# Fitting an antibody to an ABM domain

The surface this antibody covers is a patchwork of helices, strands and loops, where methionines and other nonpolar side chains lie among polar and acidic ones. It belongs to an ABM domain-containing protein from Rhodobacterales. Every structure and binding outcome described here comes from computation, not measurement.

Target sequence: MSKHVAEIVTFKLADGVSPADFTALMQRTEGFVRAQDGFVTRQLSQSEDGSWTDYVVWKDMATAQKVAQEFMQQDFTPEVMAAIAPDSASMRHEEVLWQMAP

Starting antibody Fv: VH: EVQLQQSGAELVKPGASVKISCKASGYTFTNYVSNWVKQSRGKSLEWIGYIDVEFEITNYNQRFKGKATLTVDKSSSTAYIQLNSLTSEDSAVYYCARGDFFHGILFRYWGQGTSVTVSS VL: DIVMTQTTSSLSASLGDRVTISCRASQDIRGVLNWYQQKPDGTVKLLLYYASRLQSGVPSRFSGSGSGTDYSLTISNLEPEDIATYYCQQGLSLPTTFGGGTKLEIK

Modelled complex:
Amino acid sequence: MSKHVAEIVTFKLADGVSPADFTALMQRTEGFVRAQDGFVTRQLSQSEDGSWTDYVVWKDMATAQKVAQEFMQQDFTPEVMAAIAPDSASMRHEEVLWQMAP
Amino acid sequence: EVQLQQSGAELVKPGASVKISCKASGYTFTNYVSNWVKQSRGKSLEWIGYIDVEFEITNYNQRFKGKATLTVDKSSSTAYIQLNSLTSEDSAVYYCARGDFFHGILFRYWGQGTSVTVSS
Amino acid sequence: DIVMTQTTSSLSASLGDRVTISCRASQDIRGVLNWYQQKPDGTVKLLLYYASRLQSGVPSRFSGSGSGTDYSLTISNLEPEDIATYYCQQGLSLPTTFGGGTKLEIK
């Protein structure tokens, strides 16, 4: 069985973007992400220092690759990218070794 | 600081191949897409394609399929373009450019360019 | 492919002038329009992205506007270092495409 993959993106918001407005903007991506056959779970969070984390779990790395390519073509992508501070984003992929849910 | 350092000018004969390097520094190489752009003398800029460094997946402008091959070496943070079966129409300056995060065709940083001259 | 048109290929202006460079897309690009400066030595850098956002390190005398299919770059208070060719680029769809460029010269 292939292992689930965590895709962990951290970033800061561009000047003038409120947390509420950014959250609403990111919710516009829900339909796209939910439609992915390999989607498992997602959460968006903010730390006390103002850094944001978009944490997505995919069924495998092939799904993560496909989604990354398709994300560039979506109608919301220019707005999402404009709301993120330049050069603030980083991404990593990690093998999920254990998951727990209620 | 982000820097993209390209290899030096090339003078080559028709039918040959050339490989241009683009050494990246000042950022995590695998987080960004590497792009290549051609500019023929006196003409506009023309997108050749990109390579997603983490996944090593390429996307080519249809006009350059078969002409250009994009590769990367993650251990040296270097992107490459190989141009095959060179003709005088391939004489140009070739730029590498770093795409933006998730928007790989926004070119925030550019290399200095590499001149390729195909002698007739 | 989306065709980007800069109808003015060459433009002369005096130091201190306000200069506007136009760019038109063959279809709506939803503000996904970037501007690049190419100096005479071939150096290229990003000036503006998403029509109006200023790249870090770019002087505030550069500004951009437009929507839909019509976009412009404005340089206020023209300076000698602004001698360059300016290219617009649509970043909305592949293949990404550039305008033909507008060469700016100082009188």

Numbering is sequential along each chain rather than following an antibody scheme. Each variant is compared with the parent, the best design so far, and its swaps carry forward only if it improves on that parent.

## The strands and a neighboring helix

Problem: Heavy-chain F101 rests against target V9, A89, S90 and M91, and heavy-chain R108 against target P86. Should we expect F101Y with R108F to boost binding?

Solution: No, expect no change. Y101 keeps only target V9 and M91, while F108 lies against target P86 and D87. The added hydroxyl and ring seem tolerated together.

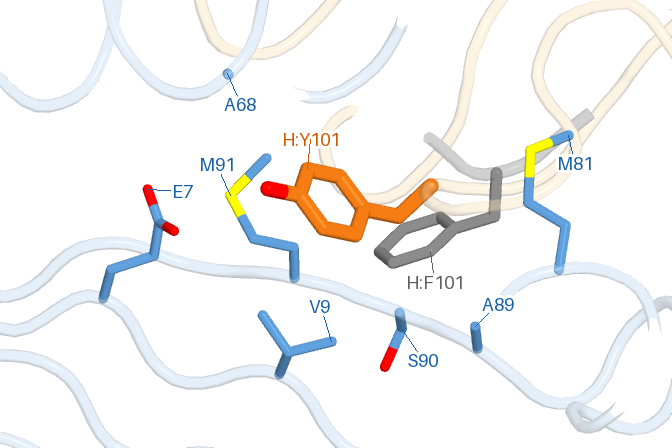
Heavy-chain F101Y near target V9 and M91, with the old side chain gray, the new one orange and target residues blue. Throughout, dashed lines are the polar contacts of just the one model drawn; the text goes by what most predictions agree on, which may be fewer bonds.

Problem: Light-chain Y50 contacts target M81 and A82, while light-chain L94 grazes target Q73. Gain, loss or no change from Y50P with L94F?

Solution: A predicted loss. F94 reaches target M72, but P50 only brushes target A82. Losing the tyrosine's broad face may be the cost, though neither swap is tested alone.

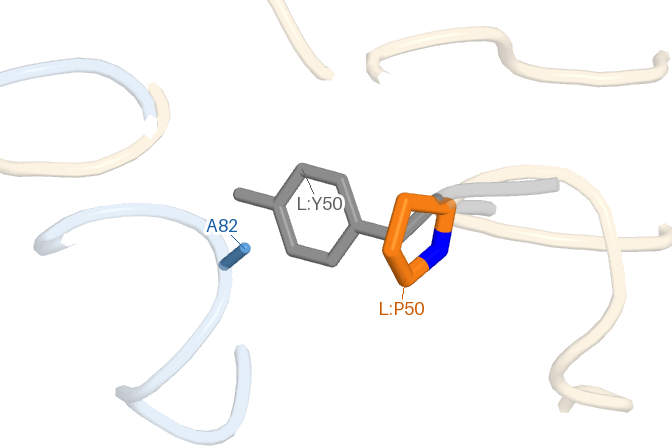
Light-chain Y50P beside target A82, with the old binder overlaid on the new pose.

Problem: Heavy-chain E54 hydrogen-bonds to target H93, and light-chain R53 to the backbone of target A82. Do E54T and R53F make the antibody bind better?

Solution: No, it is predicted to bind worse. Both hydrogen bonds disappear and the pose shifts. F53 still touches target A82, but its ring cannot donate a hydrogen bond.

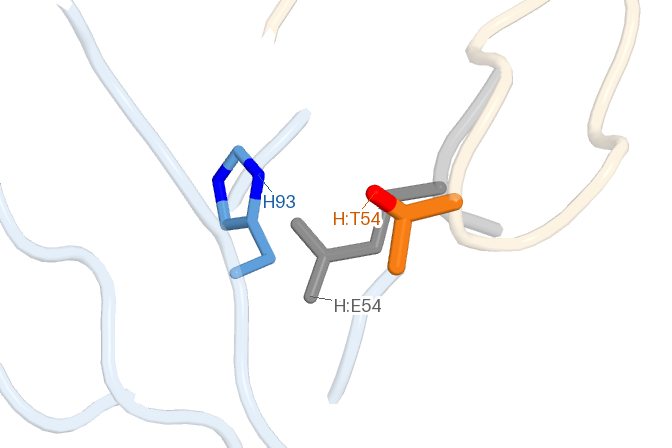
Heavy-chain E54T beside target H93, with the old binder overlaid on the new pose.

## Around the methionines

Problem: Heavy-chain F55 sits against target M61 and Q65, and heavy-chain F102 against target V9, F71 and M81. Should we expect F55L with F102I to boost binding?

Solution: Yes, a large boost is predicted, and this variant becomes the parent. L55 contacts target Q65, M91 and H93, and its backbone hydrogen-bonds to that glutamine. I102 nestles against target M81 and I84. Smaller nonpolar side chains may let the loops settle better, but the credit belongs to the pair.

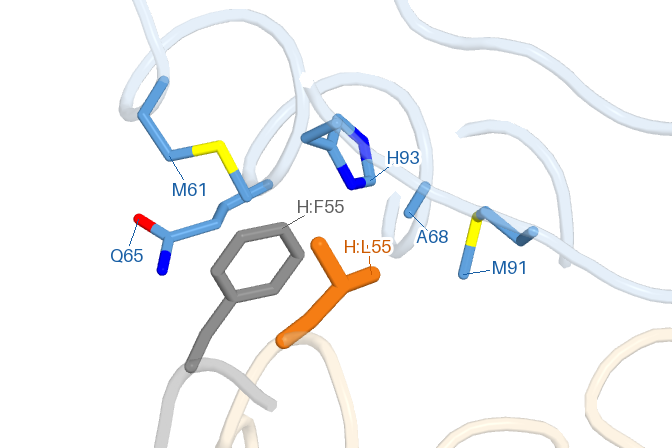
Heavy-chain F55L among target M61, Q65, M91 and H93.

Problem: Heavy-chain I102 now touches target M81 and I84. Gain, loss or no change from I102D?

Solution: A large predicted loss. D102 contacts target M91 instead, and heavy-chain D100 loses its hydrogen bond to the backbone of target D87. A charged group probably pays heavily for shedding water in this nonpolar patch.

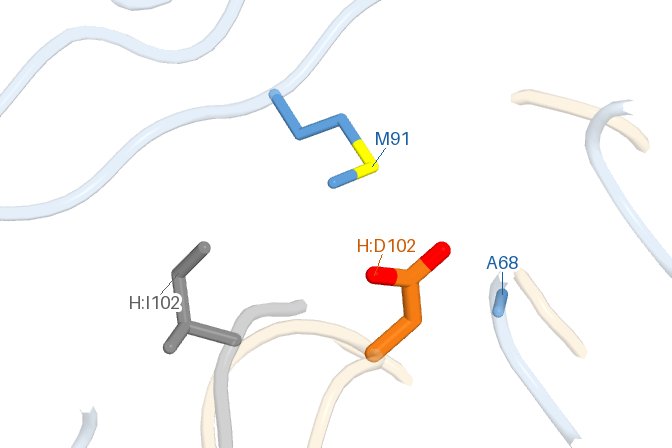
Heavy-chain I102D near target A68 and M91, with the old binder overlaid on the new pose.

Problem: Heavy-chain Y32 touches target D87. Heavy-chain H103 hydrogen-bonds to the backbone of target M81 and I84 and also touches P86. Do Y32N and H103Y improve binding?

Solution: No, predicted binding stays about the same. N32 makes no lasting contact, while Y103 lies against target F71, M72, T77 and M81. New packing may offset the lost hydrogen bonds.

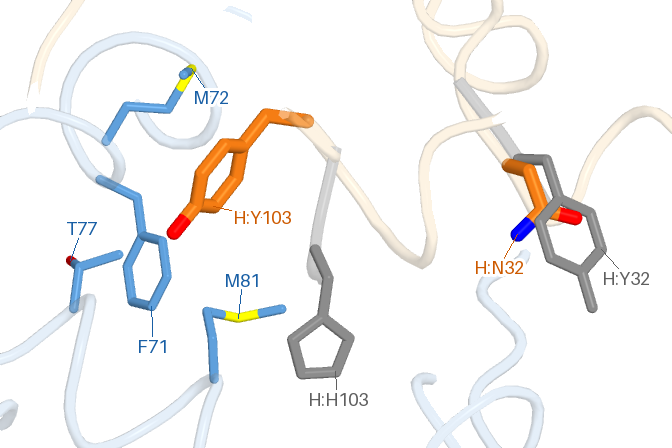
Heavy-chain H103Y and Y32N with target F71, M72, T77 and M81, the old binder overlaid on the new pose.

## The polar contacts

Problem: Light-chain R53 hydrogen-bonds to the backbone of target A82. Should we expect R53F alone to boost binding?

Solution: No, expect a decline. F53 finds no stable contact with the target. Both variants carrying this swap fare worse, which suggests that the arginine's reach and its hydrogen bond matter.

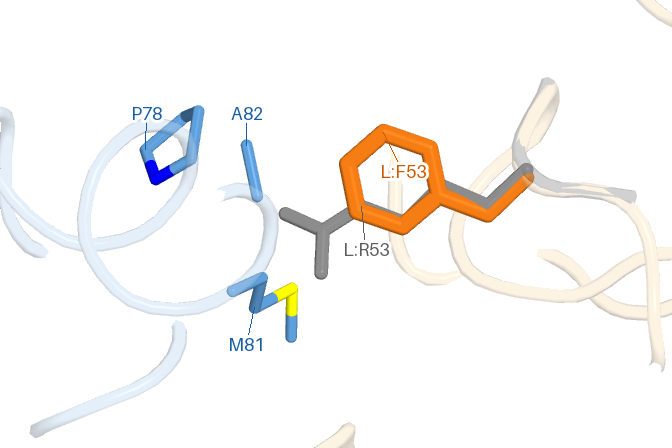
Light-chain R53F near target P78, M81 and A82, with the old binder overlaid on the new pose.

Problem: Heavy-chain E54 touches target M91 and H93, hydrogen-bonding to the histidine. Gain, loss or no change from E54I?

Solution: No predicted change. I54 keeps only target M91, so the hydrogen bond looks dispensable. That points toward light-chain R53F as the trouble in its earlier pairing with heavy-chain E54T, although the parent differs.

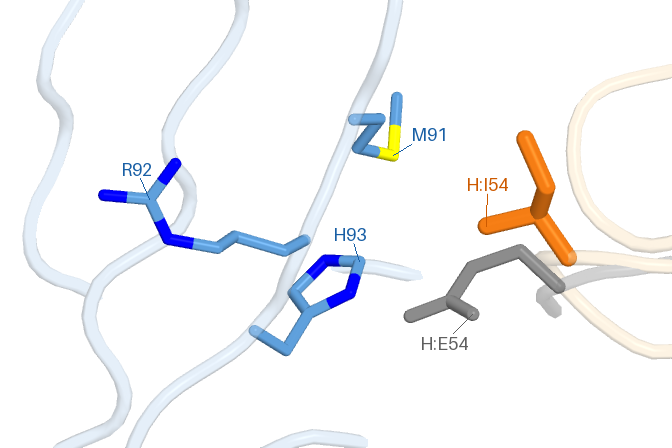
Heavy-chain E54I beside target M91, R92 and H93.

Problem: Heavy-chain Y32 rests on target D87, and heavy-chain T58 skims target Q69. Do Y32K and T58V make the antibody bind better?

Solution: No, modelled binding holds about level. K32 forms a salt bridge with target D87, and V58 still skims target Q69. Heavy-chain R98 and R108 already pair with that aspartate, so more positive charge may add little.

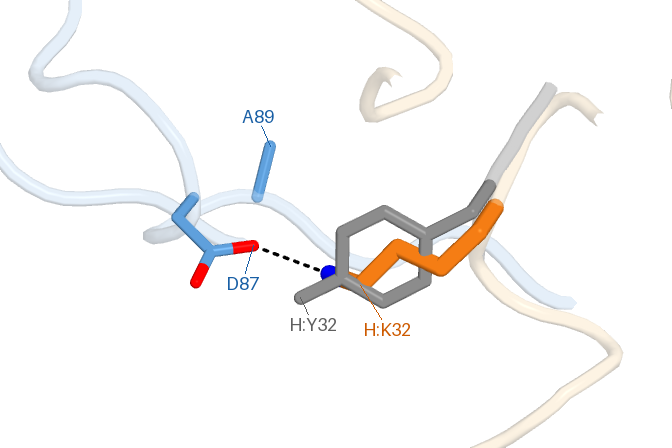
Heavy-chain Y32K near target D87 and A89.

Problem: Heavy-chain N31 touches target S90 and hydrogen-bonds to the backbone of target M91. Should we expect a boost from N31S?

Solution: No, expect no change. The shorter serine keeps target S90 but drops the hydrogen bond, which water may replace at little cost.

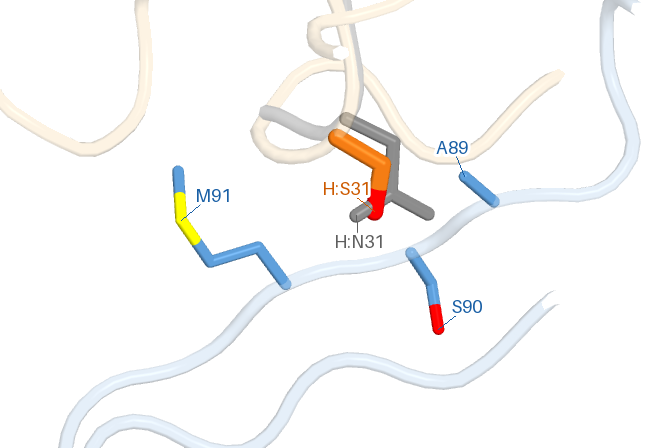
Heavy-chain N31S beside target A89, S90 and M91.

Problem: Heavy-chain L55 contacts target Q65, M91 and H93. Heavy-chain R108 touches target P86 and forms a salt bridge with target D87. Gain, loss or no change from L55Y with R108Q?

Solution: No change is predicted. Y55 adds hydrogen bonds to target E7 and H93 and reaches M61 and A68, while Q108 loses the salt bridge. The effects may cancel or both be small, and an aromatic ring apparently can fit at heavy-chain position 55.

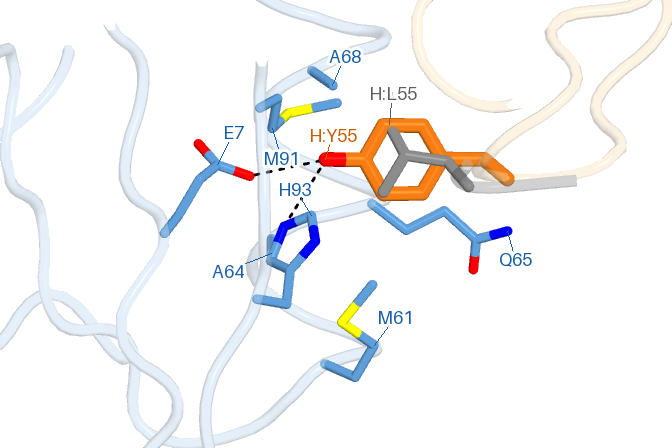
Heavy-chain L55Y among target E7, M61, Q65, A68, M91 and H93.

## CDR-H3 and its surroundings

Problem: Heavy-chain F101, in the CDR-H3 loop, lies against target V9, A89, S90 and M91. Does F101I make the antibody bind better?

Solution: Yes, predicted binding goes up, making this the new parent. I101 touches target A89 and M91, and neighboring heavy-chain I102 now reaches target A89 too. This swap acts alone, and since the isoleucine touches less than the ring does, the benefit probably lies in how the loop fits.

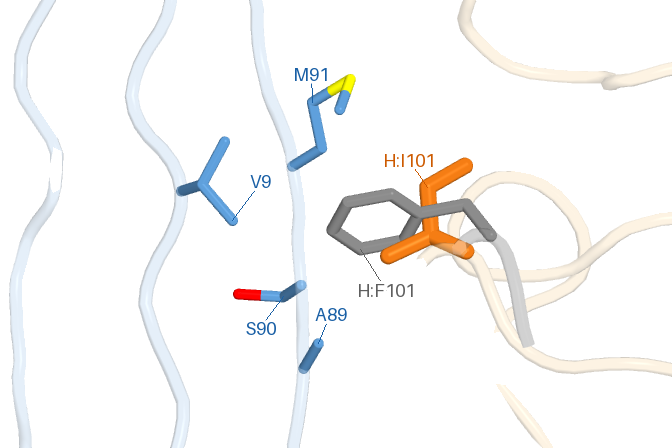
Heavy-chain F101I among target V9, A89, S90 and M91.

Problem: In this parent, heavy-chain Y32 only grazes target D87, and heavy-chain N59 brushes target Q69. Should we expect Y32K with N59S to boost binding?

Solution: No, expect much the same binding. K32 skims target D87 and A89 without a salt bridge, and S59 has no lasting contact. Both positions seem peripheral.

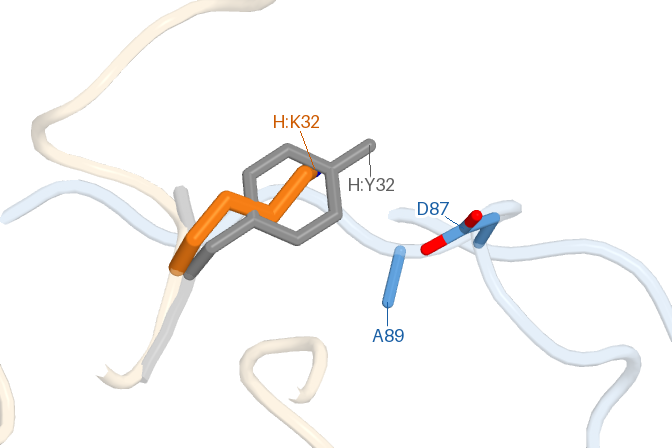
Heavy-chain Y32K beside target D87 and A89.

Problem: Heavy-chain R98 and R108 both form salt bridges with target D87, and R108 also leans on target P86. Gain, loss or no change from R98N with R108N?

Solution: No change in the prediction. Both salt bridges vanish, but heavy-chain Y32 and Y109 now hydrogen-bond to target D87. Neutral donors may serve this aspartate about as well as charged ones.

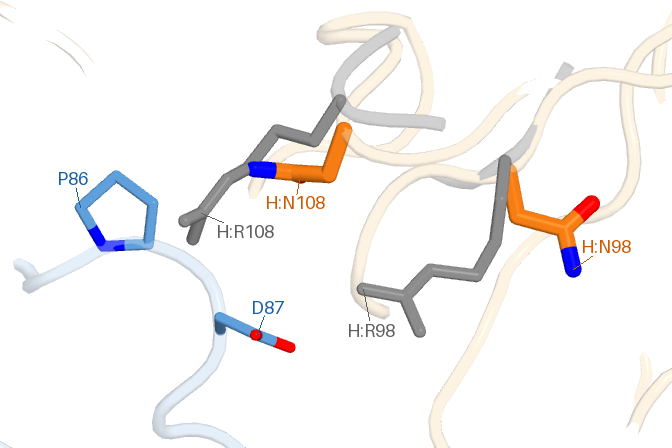
Heavy-chain R108N and R98N near target P86 and D87.

Problem: Neither heavy-chain V53 nor heavy-chain G104 holds a contact with the target. Do V53L and G104P improve binding?

Solution: Yes, predicted binding rises, and both swaps join the parent. P104 meets target M72. L53 remains out of contact, although nearby heavy-chain L55 gains target A68. Proline may help by adding nonpolar surface and stiffening the loop, but an indirect effect of V53L is also possible.

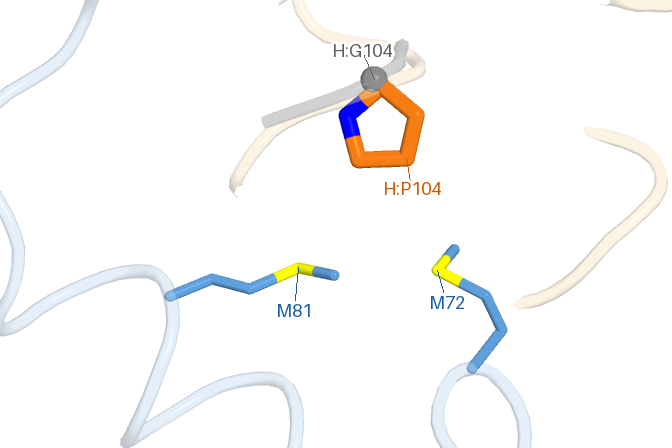
Heavy-chain G104P near target M72 and M81.

Problem: Heavy-chain I102 contacts target M81, I84 and A89. Light-chain R30 touches target P78, hydrogen-bonds to the backbone of D75 and forms a salt bridge with E79. Should we expect I102S with R30T to boost binding?

Solution: No, expect a decline. S102 keeps only target I84, and T30 loses its hold on the target. A polar replacement for the isoleucine may hurt again, as may the loss of the arginine.

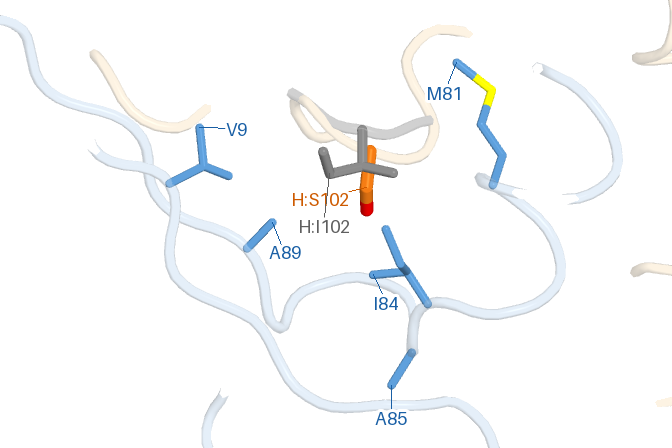
Heavy-chain I102S among target V9, M81, I84, A85 and A89.

## The whole interface

The best design carries heavy-chain V53L, F55L, F101I, I102 from the F102I swap, and G104P, with the light chain unchanged. It is predicted to bind far better than the start, and its interface is modelled with confidence.

Final antibody Fv: VH: EVQLQQSGAELVKPGASVKISCKASGYTFTNYVSNWVKQSRGKSLEWIGYIDLELEITNYNQRFKGKATLTVDKSSSTAYIQLNSLTSEDSAVYYCARGDIIHPILFRYWGQGTSVTVSS VL: DIVMTQTTSSLSASLGDRVTISCRASQDIRGVLNWYQQKPDGTVKLLLYYASRLQSGVPSRFSGSGSGTDYSLTISNLEPEDIATYYCQQGLSLPTTFGGGTKLEIK

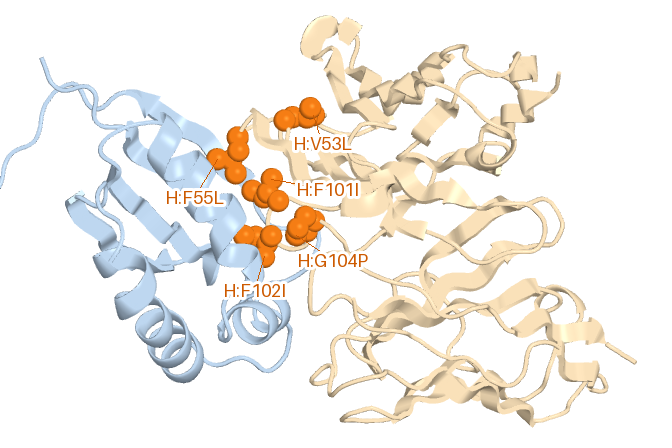
The final complex, with the target pale blue, the binder pale orange and side chains that differ from the start shown as orange spheres.

What does this target want? The predictions favor compact nonpolar side chains against its methionines. Isoleucine at heavy-chain 101 covers target M91 and does better than phenylalanine. Isoleucine at heavy-chain 102 meets target M81, I84 and A89. Heavy-chain L55, against target A68, M91 and H93, and heavy-chain P104, against target M72, fit the same pattern, though each arrives with a partner swap.

Along the target helix ending near A82, the predictions favor keeping light-chain R53 as a hydrogen-bond donor to the backbone. Light-chain Y50 and R30 also look worth keeping, on the weaker evidence of paired swaps. There is more freedom at heavy-chain 31, 32 and 54, and among the partners of target D87, where adding or removing salt bridges leaves predicted binding about level.

The predictions argue most strongly against aspartate at heavy-chain 102, and plainly against phenylalanine at light-chain 53. Serine at heavy-chain 102 and proline at light-chain 50 are probably best avoided too.